# A nanobody against a Spounavirinae DNA glycosylase

A leucine on a strand of the target lay at the heart of the site, approached by two of the binder's loops. The target was a protein annotated with deaminated base DNA N-glycosylase activity, from unclassified Spounavirinae, and the binder was a 116-residue nanobody. Every structure and binding outcome here was computed, and none was measured.

Target sequence: MSNMKRARYQRPDKRNLKPLEVRVKGNRLTLTLGADDPKHLNDEYADKVAKTIAKRKGFRKNRGRDSVKVFGQNYLAQRTYYYER

Starting binder: QVQLQESGGGLVQAGGSLRLSCVASGRISSSNLMVWFRQAPGKERKFVAAIAILGTFYAESVKGRFTISRDNAKNTVHLQMNSLKPEDTAVYYCHSQALLGPEEYWGKGTQVTVSS

Predicted structure:
Amino acid sequence: MSNMKRARYQRPDKRNLKPLEVRVKGNRLTLTLGADDPKHLNDEYADKVAKTIAKRKGFRKNRGRDSVKVFGQNYLAQRTYYYER
Amino acid sequence: QVQLQESGGGLVQAGGSLRLSCVASGRISSSNLMVWFRQAPGKERKFVAAIAILGTFYAESVKGRFTISRDNAKNTVHLQMNSLKPEDTAVYYCHSQALLGPEEYWGKGTQVTVSS
């Protein structure tokens, strides 16, 4: 079904959060999320996404996160999260 | 020092396809973000696509038409460009950026010209 009332179906890009890397070393998990808008990484939703990914891999203890890093020309931003089992 | 070398550019009619390649001359961590940018004459360099270990990102103007891919064994990144439009005409640059730390490299660019 395609019509003009589905124009809002091209959803806001604010939810274009994706893991860039997940690294497991012993008891620790390092997770880096990327987004095309840095404000989406300063959002509570991003923290929930990180927690969900870490929990699925058996890592429940939140050990903090880095500041948001914005790559040159603002084409992408990232935030790194740290977890333990 | 790592050198990035782009290839695969050229002249193509609108609606056509090109496949760009970027080969690194030295070791680049598989964790590095690999990026394509483009720059039209008199314009700022603009993001096209990026690939990390786990995900890809695209500029809205190229979604559904361009595909970024990576072969770490060959130290190579590709950009498959389909349904090309005159507005895709630009010099395309390969870029490598560490996720953690300051490491980055730029290629010298390859020209893509899309005629109407």

Numbering ran sequentially along each chain, without an antibody scheme. The leucine, target L20, initially met the binder's CDR2 and CDR3, while target Y75 rested against CDR1 and the framework. Each step mutated the baseline, meaning the best binder up to that point.

## Step 1: V to Y at position 35 and I to L at position 53

Due to V to Y at position 35 and I to L at position 53, the predicted interaction was severely undermined. In CDR1, V35 had leaned on target Y75, while I53 in CDR2 had touched target E21 and formed a backbone hydrogen bond with target L20. The variant could not be placed reliably. Tyrosine may have crowded the interface, but neither mutation was tested alone. Both were dropped.

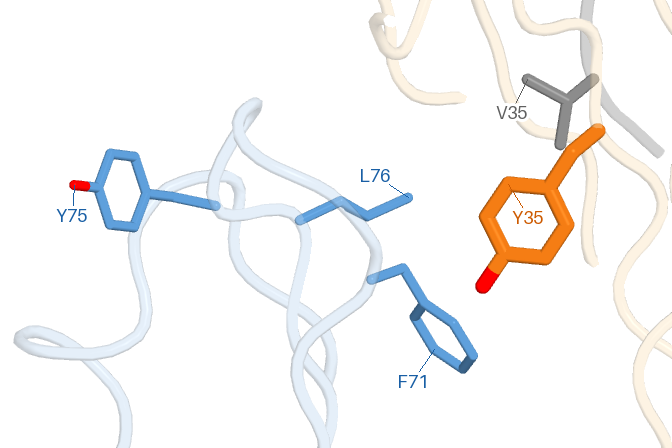
V to Y at position 35 near target F71, Y75 and L76, with the old side chain gray, the new one orange and target residues blue. These views use one predicted model apiece and draw its polar contacts as dashes; the text follows the consensus of the predictions, so the two can differ.

## Step 2: L to Y at position 99

Following L to Y at position 99, the binder was predicted to bind far less tightly. This CDR3 leucine had contacted target L20 and Q78, with backbone hydrogen bonds to target K69 and Q78. No dependable binding mode emerged for tyrosine, perhaps because its rigid ring fitted poorly. Leucine stayed.

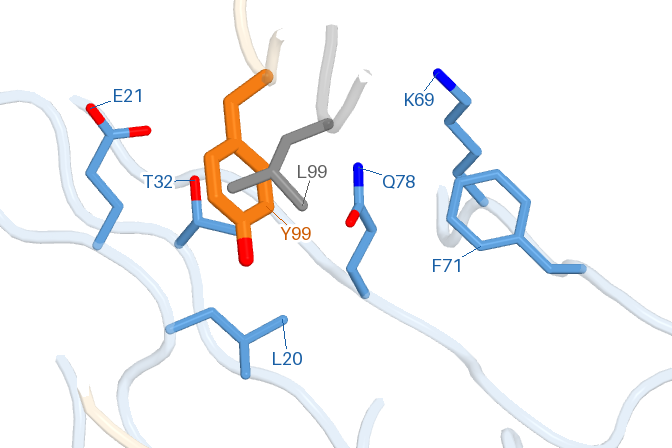
L to Y at position 99 near target L20, K69, F71 and Q78.

## Step 3: I to E at position 53

I to E at position 53 was expected to raise affinity for the target. Where isoleucine had rested on target E21, glutamate formed a salt bridge with target R23, which plausibly outweighed repulsion from the nearby E21. Binder R45 also gained a backbone hydrogen bond to target Q73. This variant became the baseline.

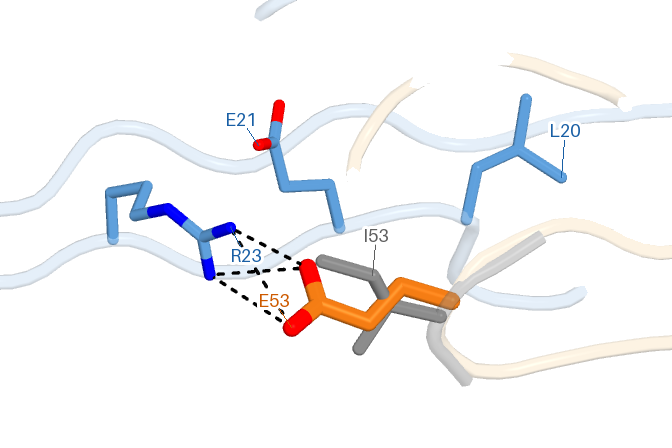
I to E at position 53 beside target L20, E21 and R23.

## Step 4: F to Y at position 57

The predicted verdict on F to Y at position 57 was weaker binding. This CDR2 phenylalanine had nestled among target N16, K18, L20, G34, A35 and L76. Tyrosine hydrogen-bonded to the target G34 backbone but no longer packed against G34 or A35, suggesting that the hydroxyl cost more in fit than it returned. Phenylalanine was retained.

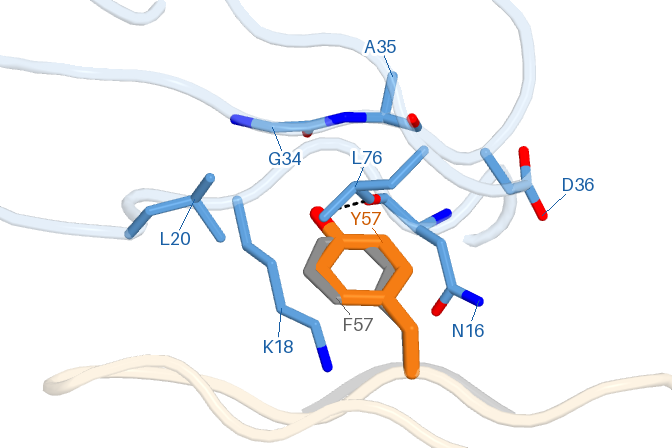
F to Y at position 57 among target N16, K18, L20, G34, A35 and L76.

## Step 5: P to T at position 102

With P to T at position 102, the binder's modelled hold was essentially unchanged. Neither residue made a persistent target contact from this CDR3 position. Elsewhere, binder G101 gained a backbone hydrogen bond to target K69, and binder R45 lost its bond to target Q73. The baseline stood.

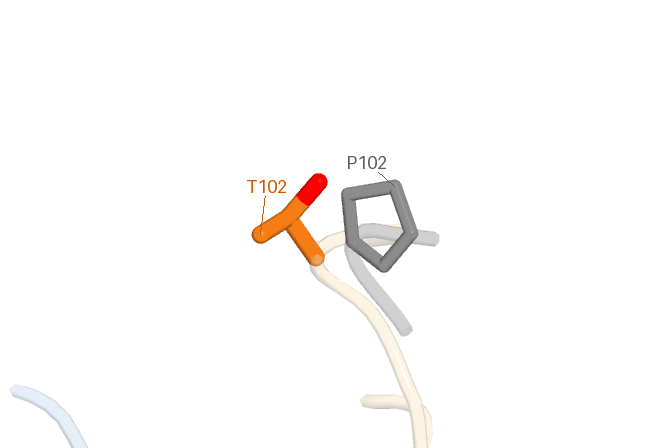
P to T at position 102, with no target residue close enough to be drawn.

## Step 6: A to G at position 52

A to G at position 52 worsened predicted binding sharply. The alanine methyl in CDR2 had pressed against target L20, which glycine only grazed. Binder L99 also lost its backbone hydrogen bond to target K69 and its packing against target Q78. Removing the methyl probably left a gap and may have loosened the backbone. Alanine was kept.

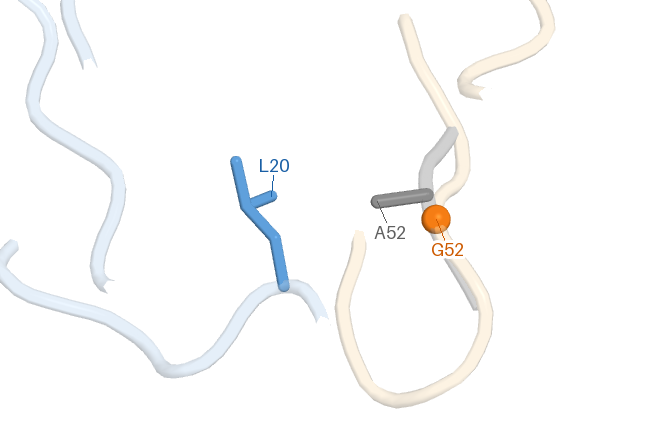
A to G at position 52 next to target L20.

## Step 7: F to T at position 57

Due to F to T at position 57, the computed interaction was greatly weakened. The variant had no trustworthy placement on the target. A short, polar side chain presumably could not span the surface that phenylalanine had covered between target K18, L20 and L76. The mutation was discarded.

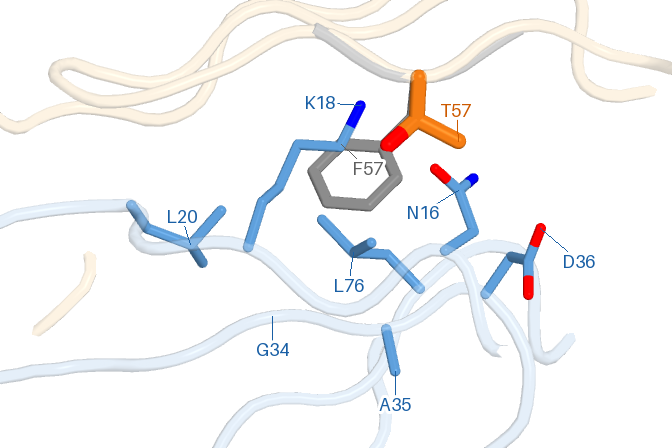
F to T at position 57, laid onto the earlier design's pose, near target K18, L20, G34 and L76.

## Step 8: F to L at position 57

Following F to L at position 57, predicted binding was much looser, and the binder's position was again uncertain. Leucine preserved hydrophobicity but lacked the broad face that phenylalanine had presented to the cleft around target L20. Together with the tyrosine and threonine results, this suggested a preference for an unsubstituted aromatic ring. F57 remained.

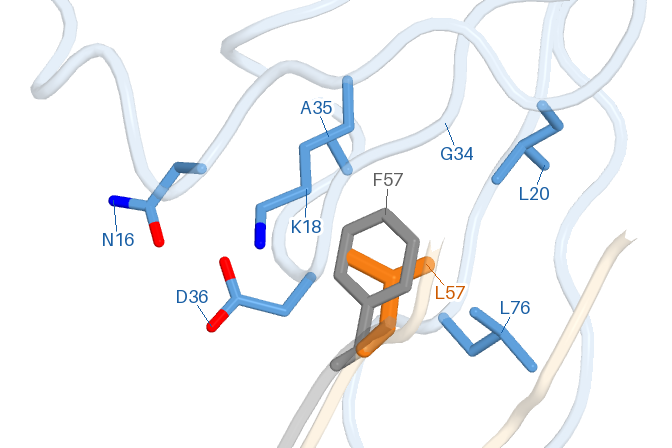
F to L at position 57 near target N16, K18, L20, G34 and L76.

## Step 9: L to W at position 54

L to W at position 54 was expected to lower affinity substantially. This CDR2 leucine had lain along target P19, L20 and E21, pairing its backbone with that of L20. The variant yielded no reliable complex, possibly because the bulky indole obstructed that pairing. It was not carried forward.

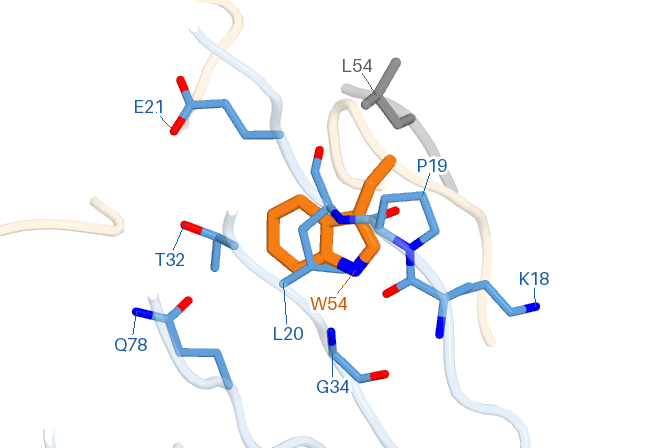
L to W at position 54, laid onto the earlier design's pose, near target P19, L20 and E21.

## Step 10: S to Y at position 31

For S to Y at position 31, the computed verdict was poorer binding. The CDR1 serine had touched and hydrogen-bonded to target E21. Tyrosine lay against target E21 and R23 without that bond, while binder G101 gained a backbone hydrogen bond to target K69. The charged patch appeared to favor a small hydrogen-bond donor, and serine stayed.

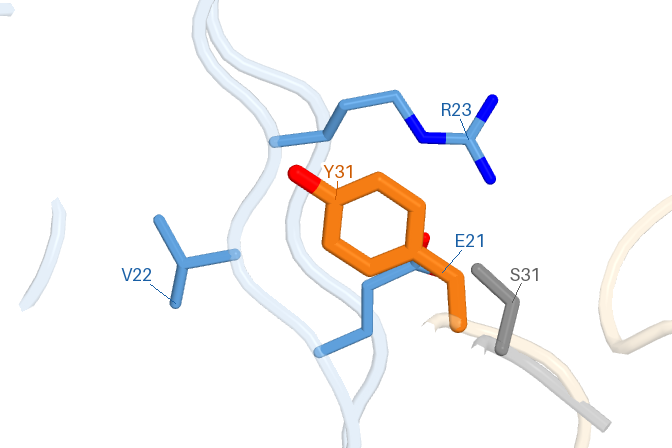
S to Y at position 31 beside target E21, V22 and R23.

## Step 11: G to S at position 55

With G to S at position 55, the predicted hold on the target tightened. The CDR2 glycine had only brushed target K18 and P19. Serine settled against K18 and hydrogen-bonded to the P19 backbone, apparently satisfying an available polar group with little added bulk. It joined E53 in the baseline.

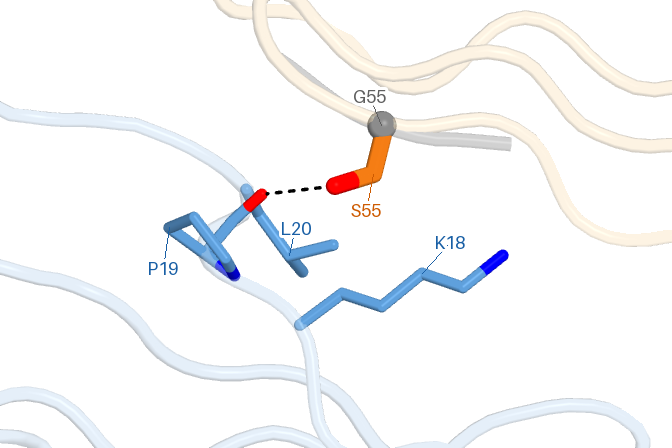
G to S at position 55 beside target K18, P19 and L20.

## Step 12: A to L at position 98 and L to R at position 100

Together, A to L at position 98 and L to R at position 100 improved predicted binding. Both original CDR3 residues had only skimmed the target, and the new L98 made no lasting contact. R100 formed a salt bridge with target E21, a hydrogen bond to target T32 and a backbone hydrogen bond to target Q78. It also lay across target T30 and T80, though close to the like-charged target R23.

Binder S30 and the S31 backbone gained hydrogen bonds to target E21, whereas binder L99 lost its bonds to target K69 and Q78 and its packing against Q78. Arginine's reach and charge offered a plausible explanation, but its contribution was not isolated. Both mutations entered the baseline.

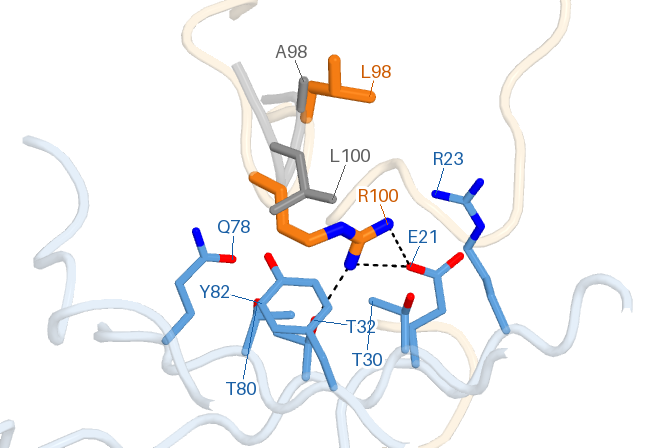
L to R at position 100 and A to L at position 98, with target E21, R23, T30, T32, Q78 and T80.

## Step 13: L to D at position 33 and L to W at position 99

Due to L to D at position 33 and L to W at position 99, the modelled interaction was badly undermined. Binder L33 in CDR1 had contacted target F71 and Y75, and binder L99 had rested on target L20. No credible arrangement was found for the variant. Either a charge against aromatic rings or an oversized side chain could have been responsible. Neither mutation was kept.

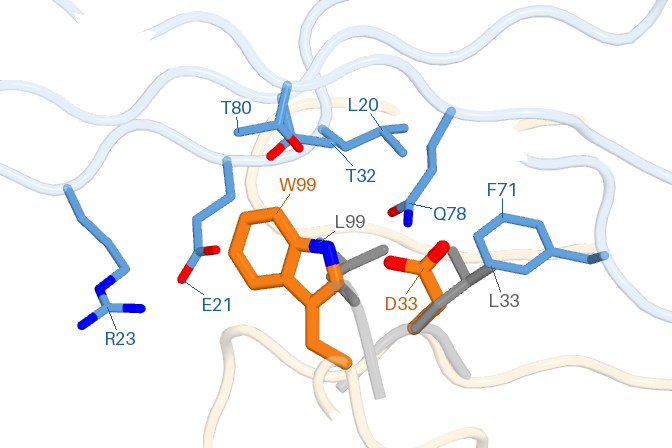
L to W at position 99 and L to D at position 33, laid onto the earlier design's pose, with target L20, F71 and Q78.

## Step 14: L to R at position 54 and L to F at position 99

Following L to R at position 54 and L to F at position 99, the binder was predicted to bind much less tightly. R54 kept the backbone pairing with target L20, but lost leucine's contact with target E21 and approached the like-charged target K57. Binder S31 lost its backbone bond to target E21. F99 added contacts with target E21, F71 and Q78 and backbone bonds to target K69 and Q78, so the contacts did not fully explain so large a decline. Both leucines stayed.

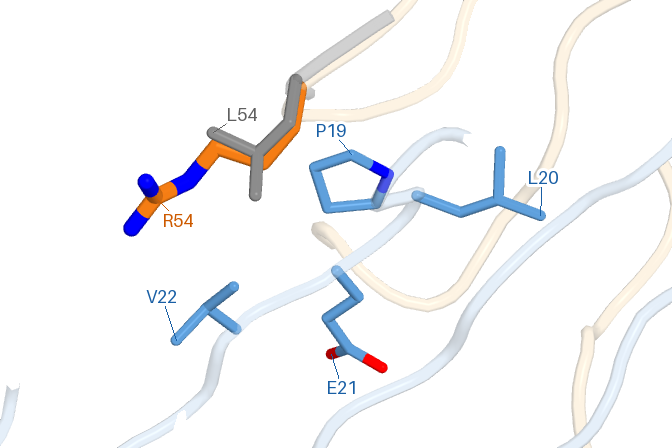
L to R at position 54 along target P19, L20, E21 and V22.

## Step 15: P to T at position 102

P to T at position 102, now on the updated baseline, was expected to leave affinity about the same. Proline and threonine each only grazed target K69, consistent with a peripheral position. Proline was retained.

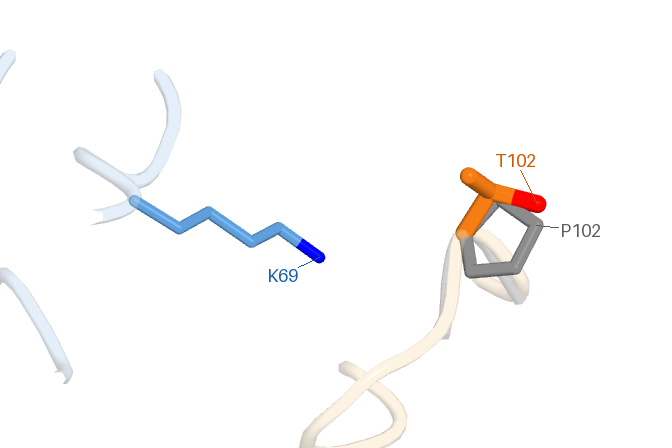
P to T at position 102 near target K69.

## Step 16: S to F at position 55 and F to L at position 57

The predicted verdict on S to F at position 55 and F to L at position 57 was far weaker binding. F55 contacted target K18, L20 and L76 but lacked serine's bond to target P19, while L57 reached only target L76. Binder E53 and L54 lost their backbone pairing with target L20, and binder S31 its backbone bond to target E21. Moving the ring did not appear to compensate for the leucine, which had already fared poorly alone. Both mutations were rejected.

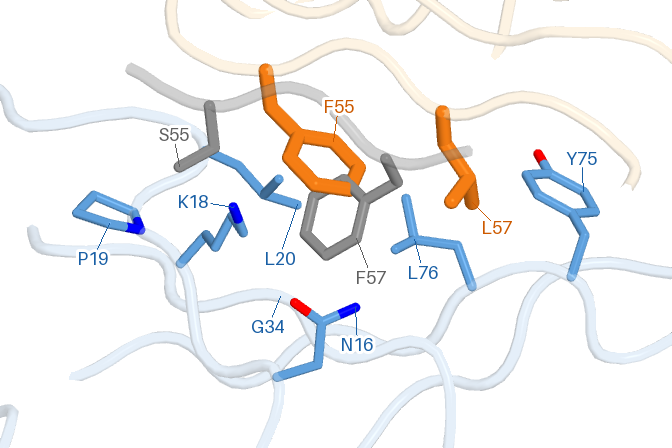
F to L at position 57 and S to F at position 55, with target K18, P19, L20 and L76.

## The resulting design

The best design came from step 12 and carried E53, S55, L98 and R100. It was predicted to bind far better than the starting nanobody, with a confidently modelled interface.

Final binder: QVQLQESGGGLVQAGGSLRLSCVASGRISSSNLMVWFRQAPGKERKFVAAIAELSTFYAESVKGRFTISRDNAKNTVHLQMNSLKPEDTAVYYCHSQLLRGPEEYWGKGTQVTVSS

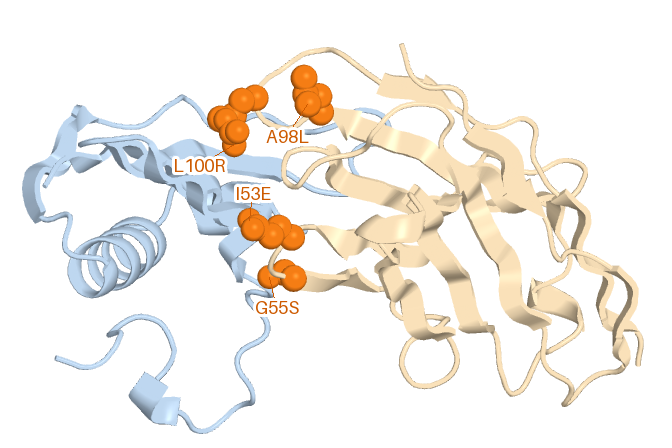
The final complex, with the target pale blue, the binder pale orange and side chains that differ from the start as orange spheres.

## What the predictions favored

The predictions favored backbone pairing between CDR2 and target L20, surrounded by closely fitted nonpolar binder side chains: alanine at 52, leucine at 54 and 99, and phenylalanine at 57. Binder L33, V35, F37 and F47 covered target Y75, although none was varied alone.

Polar groups suited the edges. Serine at binder position 55 met the target P19 backbone, while binder S30, S31 and R100 converged on target E21. Glutamate was favored at binder position 53, although its salt bridge to target R23 was absent from the final model.

The changes to avoid were removing the methyl at 52, replacing the phenylalanine at 57, and placing large aromatic side chains at 31, 54 or 99. Position 102 appeared indifferent to the choice of proline or threonine.